Student: What surface does the binder cover on our target, the protein component of ribonuclease P from Planctomycetota?

Tutor: It lies across strands, helices and loops where exposed hydrophobic side chains sit among many arginines and lysines.

Student: Here is the target sequence: MNSNRFPKSARLLKSDEFDRVFRRRCVVSDDLLVLHAERGLAEETRMGLVVSRKCGNAVVRNRWKRILREAFRLVRSELPQGLDLVIVPRRNGKPGAIPSLVAAQSSLSELVKRAAKKLASASK

And here is the starting minibinder: DYEEREYLLRADGKAYVLEVERNKKTGKIKLWVSNFDDENGADNVEEEDVELTPELLEAIKKALA

Co-folded model of the target and the binder:
Amino acid sequence: MNSNRFPKSARLLKSDEFDRVFRRRCVVSDDLLVLHAERGLAEETRMGLVVSRKCGNAVVRNRWKRILREAFRLVRSELPQGLDLVIVPRRNGKPGAIPSLVAAQSSLSELVKRAAKKLASASK
Amino acid sequence: DYEEREYLLRADGKAYVLEVERNKKTGKIKLWVSNFDDENGADNVEEEDVELTPELLEAIKKALA
């Protein structure tokens, strides 16, 4: 089990936390992902996932979850810190399409940086 | 081409995620509603079927208004 490499402290788990992030309305997206962001309550950037039946069957969903968790684990030290994130895979017309790990890493890294800039601008 | 929006809904003492896609050309809407589980850690969205109660249906309508 590789869940120990994505510690519980870096996961966004509670419905109130997701609600707070969604209500911020800071949204960025690319072809792979929609990313919601809000200033976090903790020092570390935390990530939650919405991987629903919209994405496909259970096999496809589990692969999406594994890839996104691994991608986040690999890039998190280099991301802007202090954010709460919710990641939603995009449905792009090919049910069952799953990104490579490298594509997921690049997408997450780029989107978080864009979201951080949007949050900084709005605080002014 | 779709516009996408996500919501946290509350009904019947439970939380749900509503995902909405709006087709930019036709205005048609597709939506998905999923159970949300605060306690199970690894996933925030459950695979179980969602029962559409009157309270949940009203929450969905309000979100789409």
């Amino acid at each position: 089990m590789n869940s120990n490499r994505f510690p519980k402290s870096a996961r966004l788990l509670k419905s109130d936390e997701f609600d707070r992030v969604f209500r911020r309305r800071c949204v960025v997206s690319d072809d792979l992902l929609v990313l919601h962001a809000e200033r976090g309550l903790a020092e570390e950037t935390r990530m939650g996932l919405v991987v629903s039946r919209k994405c496909g069957n259970a096999v496809v969903r589990n692969r999406w979850k594994r890839i996104l968790r691994e991608a986040f684990r690999l890039v998190r030290s280099e991301l802007p810190q202090g954010l709460d994130l919710v990641i939603v895979p995009r449905r792009n017309g090919k049910p069952g399409a799953i990104p490579s790990l490298v594509a997921a890493q690049s997408s997450l890294s780029e989107l978080v940086k864009r979201a951080a800039k949007k949050l900084a601008s709005a605080s002014k | 081409d779709y516009e996408e929006r996500e919501y946290l809904l509350r009904a019947d003492g439970k939380a749900y995620v509503l995902e909405v896609e709006r087709n930019k050309k036709t205005g048609k809407i597709k939506l998905w509603v999923s159970n949300f589980d605060d306690e199970n850690g690894a996933d925030n969205v459950e695979e179980e079927d969602v029962e559409l109660t009157p309270e949940l249906l009203e929450a969905i309508k309000k979100a789409l208004a």

Tutor: All structures and binding effects here are computed, and only experiments could confirm them. Each round makes replacements in the baseline, the best binder so far.

Student: What happens with glutamate 19 to phenylalanine and glutamate 21 to methionine?

Tutor: The pair comes out far behind in the prediction. On the binder's second strand, Glu19 hydrogen-bonds to target Ser52 and pairs with Lys54, while Glu21 forms salt bridges with target Lys54 and Arg91. Phe19 keeps only packing, and Met21 finds no stable partner. Leaving that positive patch without its acids probably costs a lot.

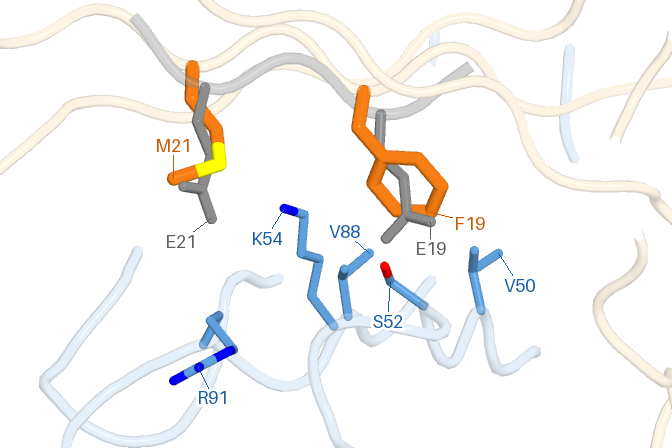
Glutamate 19 to phenylalanine and glutamate 21 to methionine near target Ser52, Lys54 and Arg91, with old side chains gray, new ones orange and target residues blue. Here and below, any dashes link polar atoms that lie close in one sampled model; the text counts only contacts that most of the models share.

Student: What about tyrosine 2 to phenylalanine, glutamate 21 to lysine, aspartate 43 to glutamate and glutamate 48 to proline?

Tutor: They come out behind in the prediction. Lys21 gives up the salt bridges and brings positive charge to a positive patch, a likely cause. In the binder's loop, Glu43 still pairs with target Arg69 but no longer with Lys65. Positions 2 and 48 contribute little contact either way.

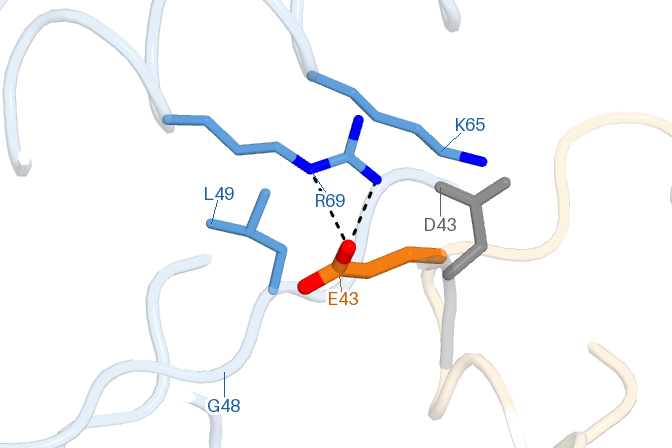
Aspartate 43 to glutamate beside target Leu49, Lys65 and Arg69.

Student: And glutamate 6 to asparagine alone?

Tutor: That comes out ahead in the prediction and becomes the baseline. On the first strand, Asn6 keeps the packing against target Phe22 and His36 and the hydrogen bond to His36. It leaves target Val88, but its backbone gains a hydrogen bond to Arg25. A shorter, neutral side chain may suit this partly aromatic site better.

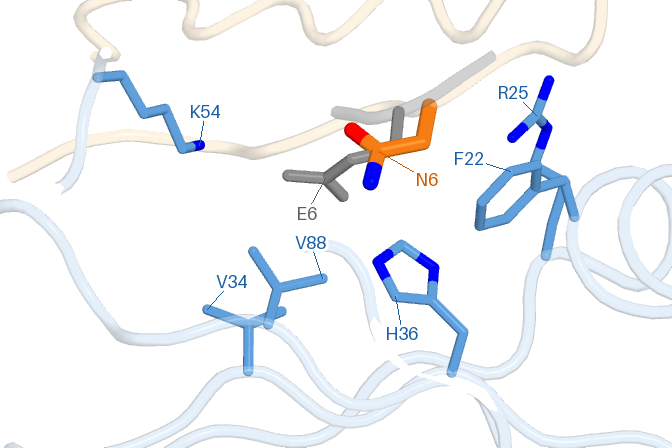
Glutamate 6 to asparagine among target Phe22, Arg25, His36 and Val88.

Student: From there, asparagine 6 to tyrosine with alanine 42 to tryptophan?

Tutor: The prediction puts it behind. Tyr6 reaches target Val88 and Lys54 but loses the His36 hydrogen bond. Trp42 spreads over target Phe6, Arg11, Met47 and Arg69, whereas alanine touches Leu49. Meanwhile, binder Val17 and Glu19 come off target Val50, so the added bulk may disturb the fit elsewhere.

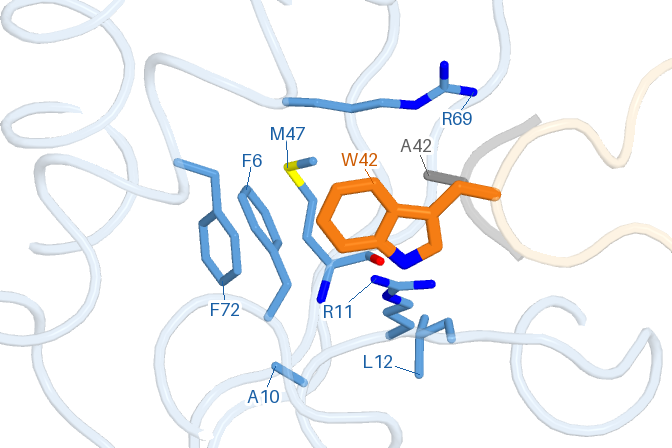
Alanine 42 to tryptophan near target Phe6, Arg11, Met47 and Arg69.

Student: How about tyrosine 2 to glutamine, aspartate 43 to glutamate, glutamate 47 to valine and aspartate 49 to tryptophan?

Tutor: This also comes out behind in the prediction. Val47 and Trp49 lose the loop's salt bridges to target Arg61 and Arg53, respectively. Glu43 retains target Arg69, and position 2 stays peripheral. The lost charge pairing is a plausible explanation, though no replacement is isolated.

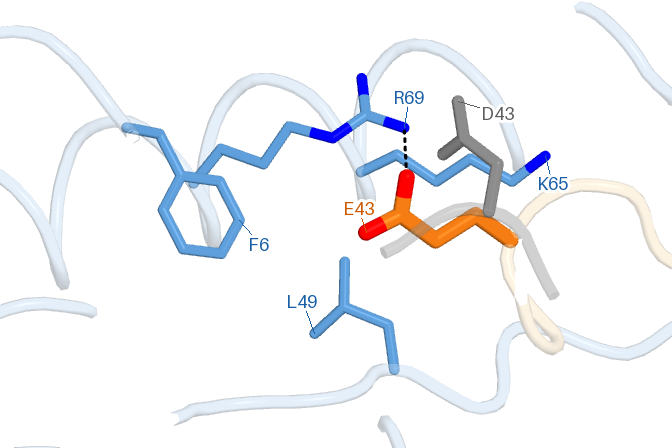
Aspartate 43 to glutamate with target Leu49, Lys65 and Arg69.

Student: What does aspartate 38 to valine do?

Tutor: It comes out about level in the prediction, so the baseline stays. Asp38, in the loop, hydrogen-bonds to the side chain and backbone of target Ser15, which valine merely grazes. Those bonds seem dispensable, perhaps because water competes for them.

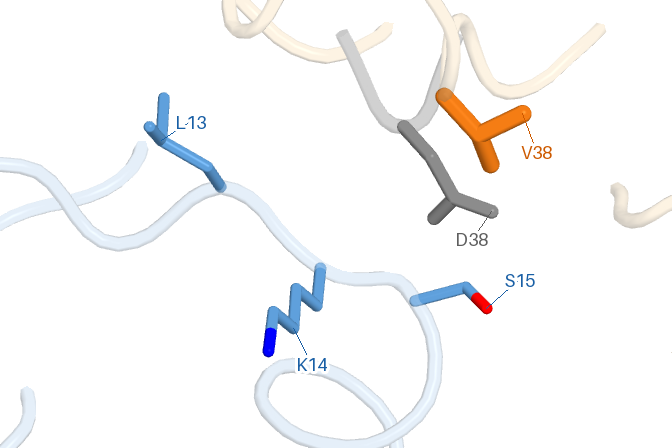
Aspartate 38 to valine beside target Lys14 and Ser15.

Student: Suppose we take leucine 8 to histidine, glutamate 21 to glutamine, tryptophan 32 to glutamine and alanine 42 to serine?

Tutor: The design falls far behind in the prediction. His8 adds hydrogen bonds to target Ser15, but Gln21 loses its salt bridges, and Gln32 lacks the tryptophan's packing against target Lys54 and Arg91. Ser42 makes only faint contact. Stripping both charge pairing and aromatic cover from the same basic residues probably outweighs the new bonds.

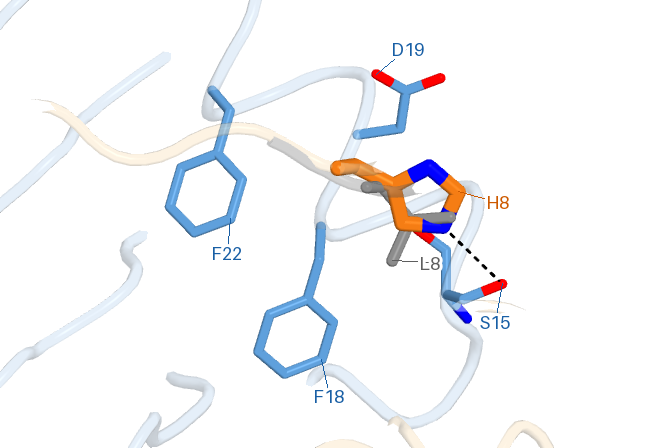
Leucine 8 to histidine near target Ser15, Phe18 and Asp19.

Student: And glutamate 4 to phenylalanine with leucine 8 to isoleucine?

Tutor: Together they come out ahead in the prediction and form the new baseline. Phe4 trades a salt bridge with target Lys54 for packing on Ser29 and Arg90, keeping Val34. Ile8 shifts from target Ser15 to Phe18 and Phe22, keeping Asp19. Better nonpolar packing along the first strand probably explains the gain, though either replacement could supply it.

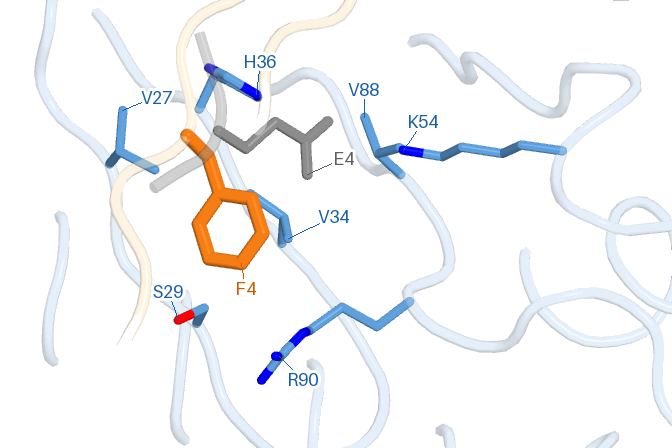
Glutamate 4 to phenylalanine near target Ser29, Val34, Lys54 and Arg90.

Student: What comes of tyrosine 7 to histidine, lysine 30 to leucine, alanine 42 to proline and glutamate 48 to aspartate?

Tutor: This set moves ahead in the prediction, and all four are carried forward. His7 hydrogen-bonds to target Arg25, where tyrosine only packs. Pro42 keeps the backbone bond to target Arg69, adds packing on Arg11 and may stiffen the loop. Leu30 removes a positive charge near target Arg91, while Asp48, like the glutamate, just brushes Arg53. The credit cannot be divided.

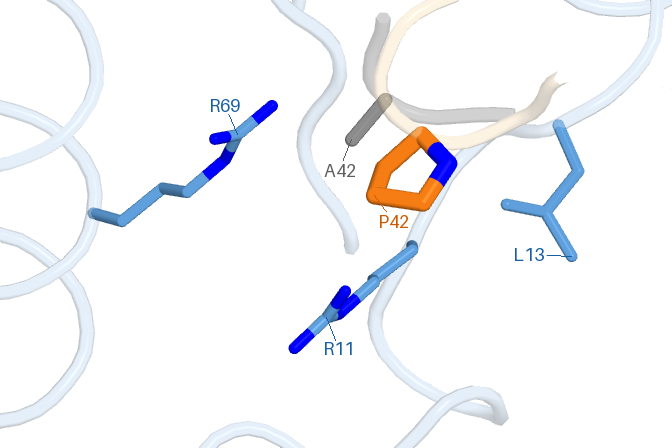
Alanine 42 to proline beside target Arg11, Leu13 and Arg69.

Student: Now asparagine 6 to histidine, asparagine 40 to lysine, valine 45 to aspartate and aspartate 49 to threonine?

Tutor: They land far behind in the prediction, with no reliable binding arrangement, so only the old contacts can guide us. Asp45 puts a charge where valine rests on target Val50 and Ser52, and Thr49 removes the acid facing target Arg53. His6 alters the site at target Phe22 and His36, while Asn40 has no steady partner to lose.

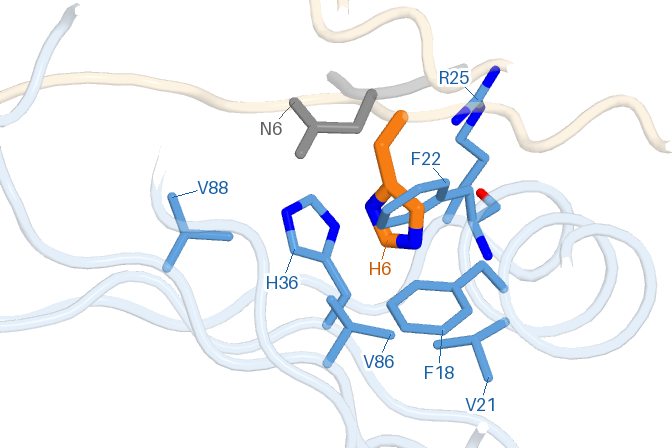
Asparagine 6 to histidine near target Phe22, Arg25 and His36, with the variant laid onto the earlier design's pose.

Student: What about arginine 10 to asparagine and leucine 30 to glutamine?

Tutor: The prediction has them roughly even with the baseline, which stays. Asn10 loses the arginine's hydrogen bond to target Ser15 and salt bridge with Asp16, and Gln30 loses a faint touch on target Arg91. Neither position looks essential, although new packing by binder Phe4 and Pro42 might compensate.

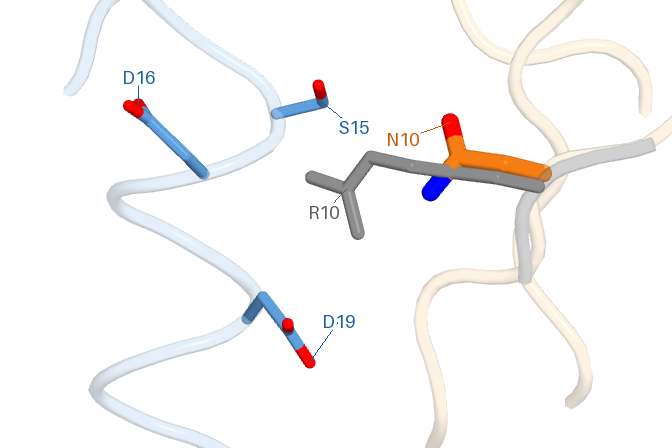
Arginine 10 to asparagine near target Ser15, Asp16 and Asp19.

Student: And tyrosine 2 to phenylalanine, phenylalanine 4 to tyrosine, isoleucine 8 to phenylalanine and glutamate 19 to glutamine?

Tutor: Those come out far behind in the prediction. Gln19 keeps its packing and the bond to target Ser52 but loses the Lys54 salt bridge. Phe8 no longer packs on target Phe18 and Phe22. Tyr4 swaps packing on target Arg90 for a hydrogen bond, and position 2 remains marginal. I suspect the losses at 19 and 8.

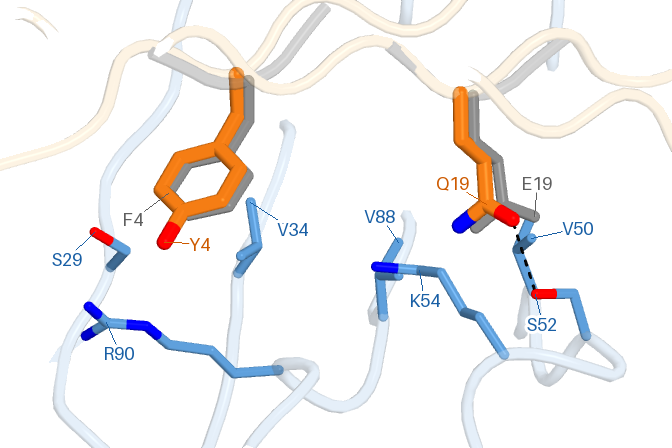
Phenylalanine 4 to tyrosine and glutamate 19 to glutamine near target Val34, Ser52, Lys54 and Arg90.

Student: How do arginine 5 to methionine, glutamate 21 to phenylalanine, glycine 41 to proline and aspartate 49 to alanine fare?

Tutor: They come out far behind in the prediction, and the binder cannot be placed confidently. Met5 removes a like charge near target Arg25, but Phe21 and Ala49 remove the acids serving target Lys54, Arg91 and Arg53. Proline may also strain the loop where Gly41 skims target Leu13.

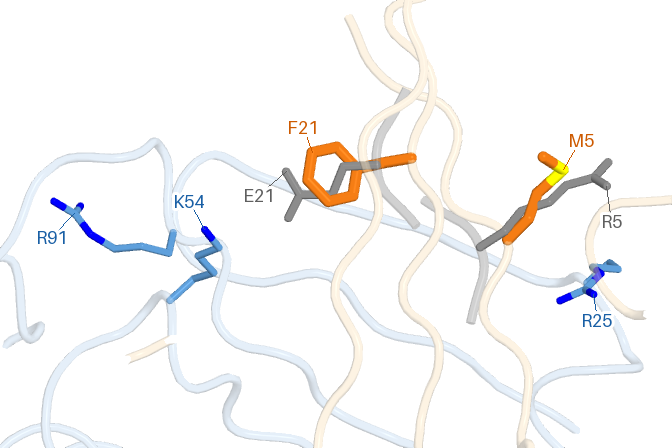
Glutamate 21 to phenylalanine and arginine 5 to methionine near target Arg25, Lys54 and Arg91.

Student: What of arginine 10 to asparagine, glutamate 19 to glutamine, glutamate 21 to lysine and aspartate 43 to glutamate?

Tutor: Again the prediction leaves the design far behind, without a trustworthy pose. Asn10 appears tolerable from the earlier round, and Glu43 preserves the charge that faces target Lys65 and Arg69. Suspicion falls on positions 19 and 21, where target Lys54 loses its acidic partners and gains a lysine neighbor.

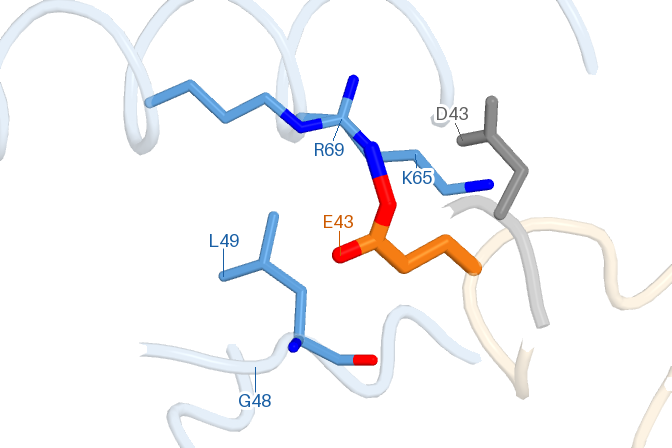
Aspartate 43 to glutamate near target Leu49, Lys65 and Arg69.

Student: And just valine 45 to alanine?

Tutor: By itself, it comes out far behind in the prediction. Val45 packs on target Val50 and Ser52, while alanine makes no lasting contact. Binder Phe36 also leaves target Phe18, and Pro42 shifts away from target Arg11. This small hydrophobic contact seems to hold the loop in position.

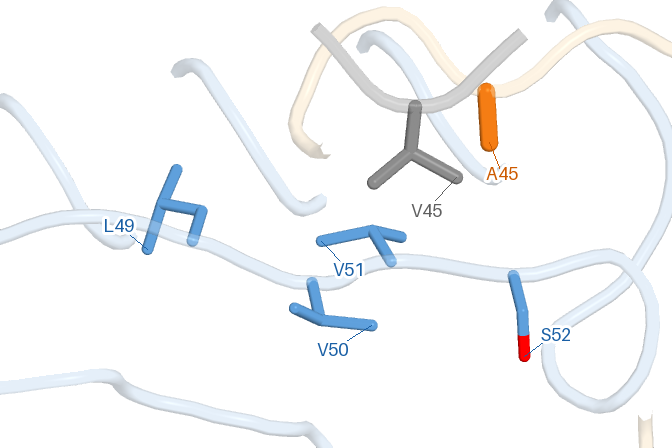
Valine 45 to alanine beside target Val50 and Ser52.

Student: What happens with asparagine 6 to arginine, isoleucine 8 to leucine, glutamate 19 to lysine and phenylalanine 36 to tyrosine?

Tutor: In the prediction they trail far behind, with no dependable pose. Lys19 reverses the charge facing target Lys54, and Arg6 adds positive charge near target Arg25, so repulsion is plausible. Leu8 and Tyr36 alter side chains that pack on target Phe18, with effects we cannot separate.

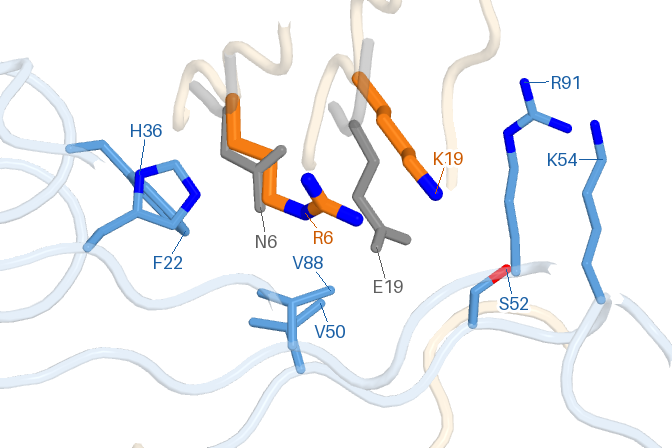
Asparagine 6 to arginine and glutamate 19 to lysine near target Phe22, His36, Ser52 and Lys54.

Student: How about arginine 5 to valine and aspartate 48 to leucine?

Tutor: That pair comes out behind in the prediction. Val5 removes a like charge near target Arg25, and Leu48 loses only a glancing contact with target Arg53. The contacts do not explain this result.

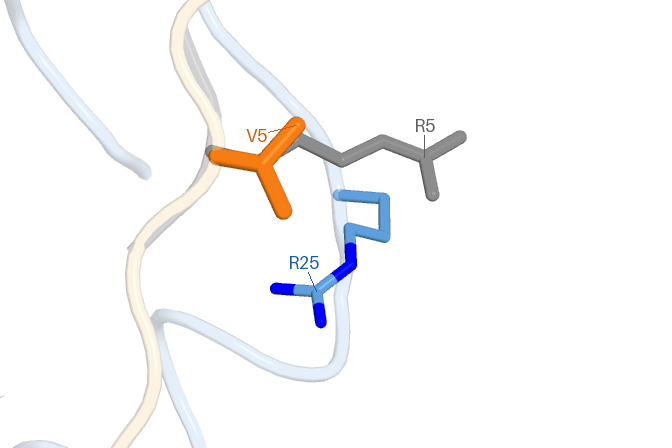
Arginine 5 to valine beside target Arg25.

Student: And arginine 10 to proline, glutamate 19 to alanine, phenylalanine 36 to methionine and proline 42 to leucine?

Tutor: The prediction places them far behind. Ala19 loses its hold on target Val50, Ser52 and Lys54, and Leu42 loses target Arg11 and Arg69. Met36 keeps target Ser15 and Phe18 but not Lys14. Pro10 drops the arginine's contacts and may distort the first strand. Several losses probably add up.

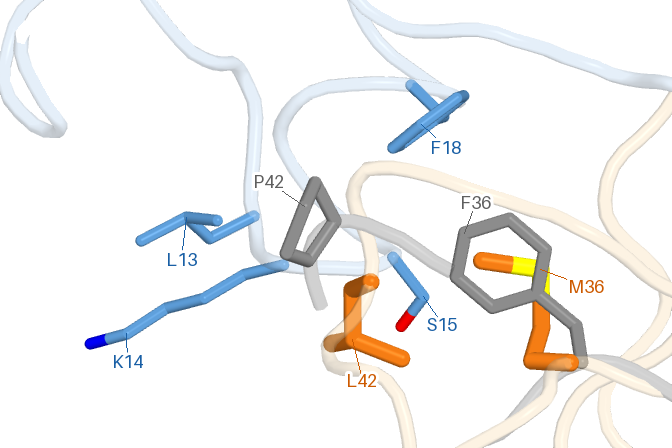
Proline 42 to leucine and phenylalanine 36 to methionine near target Leu13, Lys14, Ser15 and Phe18, with the old binder laid onto the new pose.

Student: Which design is best overall?

Tutor: The baseline carrying Phe4, Asn6, His7, Ile8, Leu30, Pro42 and Asp48. It comes out far ahead of the start in the prediction, with a confidently modelled interface.

Its sequence is: DYEFRNHILRADGKAYVLEVERNKKTGKILLWVSNFDDENGPDNVEEDDVELTPELLEAIKKALA

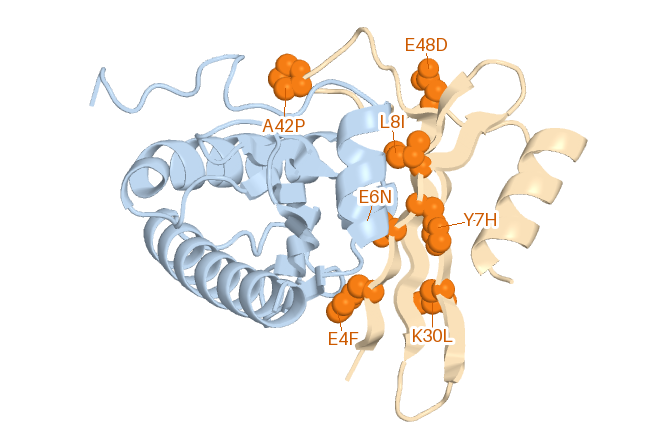
The whole final complex, with the target pale blue, the binder pale orange and side chains that differ from the start as orange spheres.

Student: So what does this target want from a binder?

Tutor: The predictions favor nonpolar packing supported by well-placed acids. The clearest individual evidence is for binder Val45 against target Val50 and Ser52, and for small, neutral Asn6 against target Phe22 and His36. Combined rounds support an aromatic Phe4 on target Val34 and a branched Ile8 on target Phe18 and Phe22, with His7 and Pro42 as possible contributors. Binder Trp32 covers target Lys54 and Arg91, and Phe36 covers target Phe18.

They also favor binder Glu19 and Glu21 facing target Lys54, with Glu21 reaching Arg91. Every design that replaces either falls behind, though always with other replacements present. Loop acids Asp43, Glu47 and Asp49 meet the target's Lys65 and Arg69, Arg61, and Arg53, respectively. Binder positions 10, 30 and 38 look more forgiving.

The predictions argue against shrinking Val45, neutralizing or reversing the acids at 19 and 21, and adding bulk at 6 and 42 simply to gain contacts.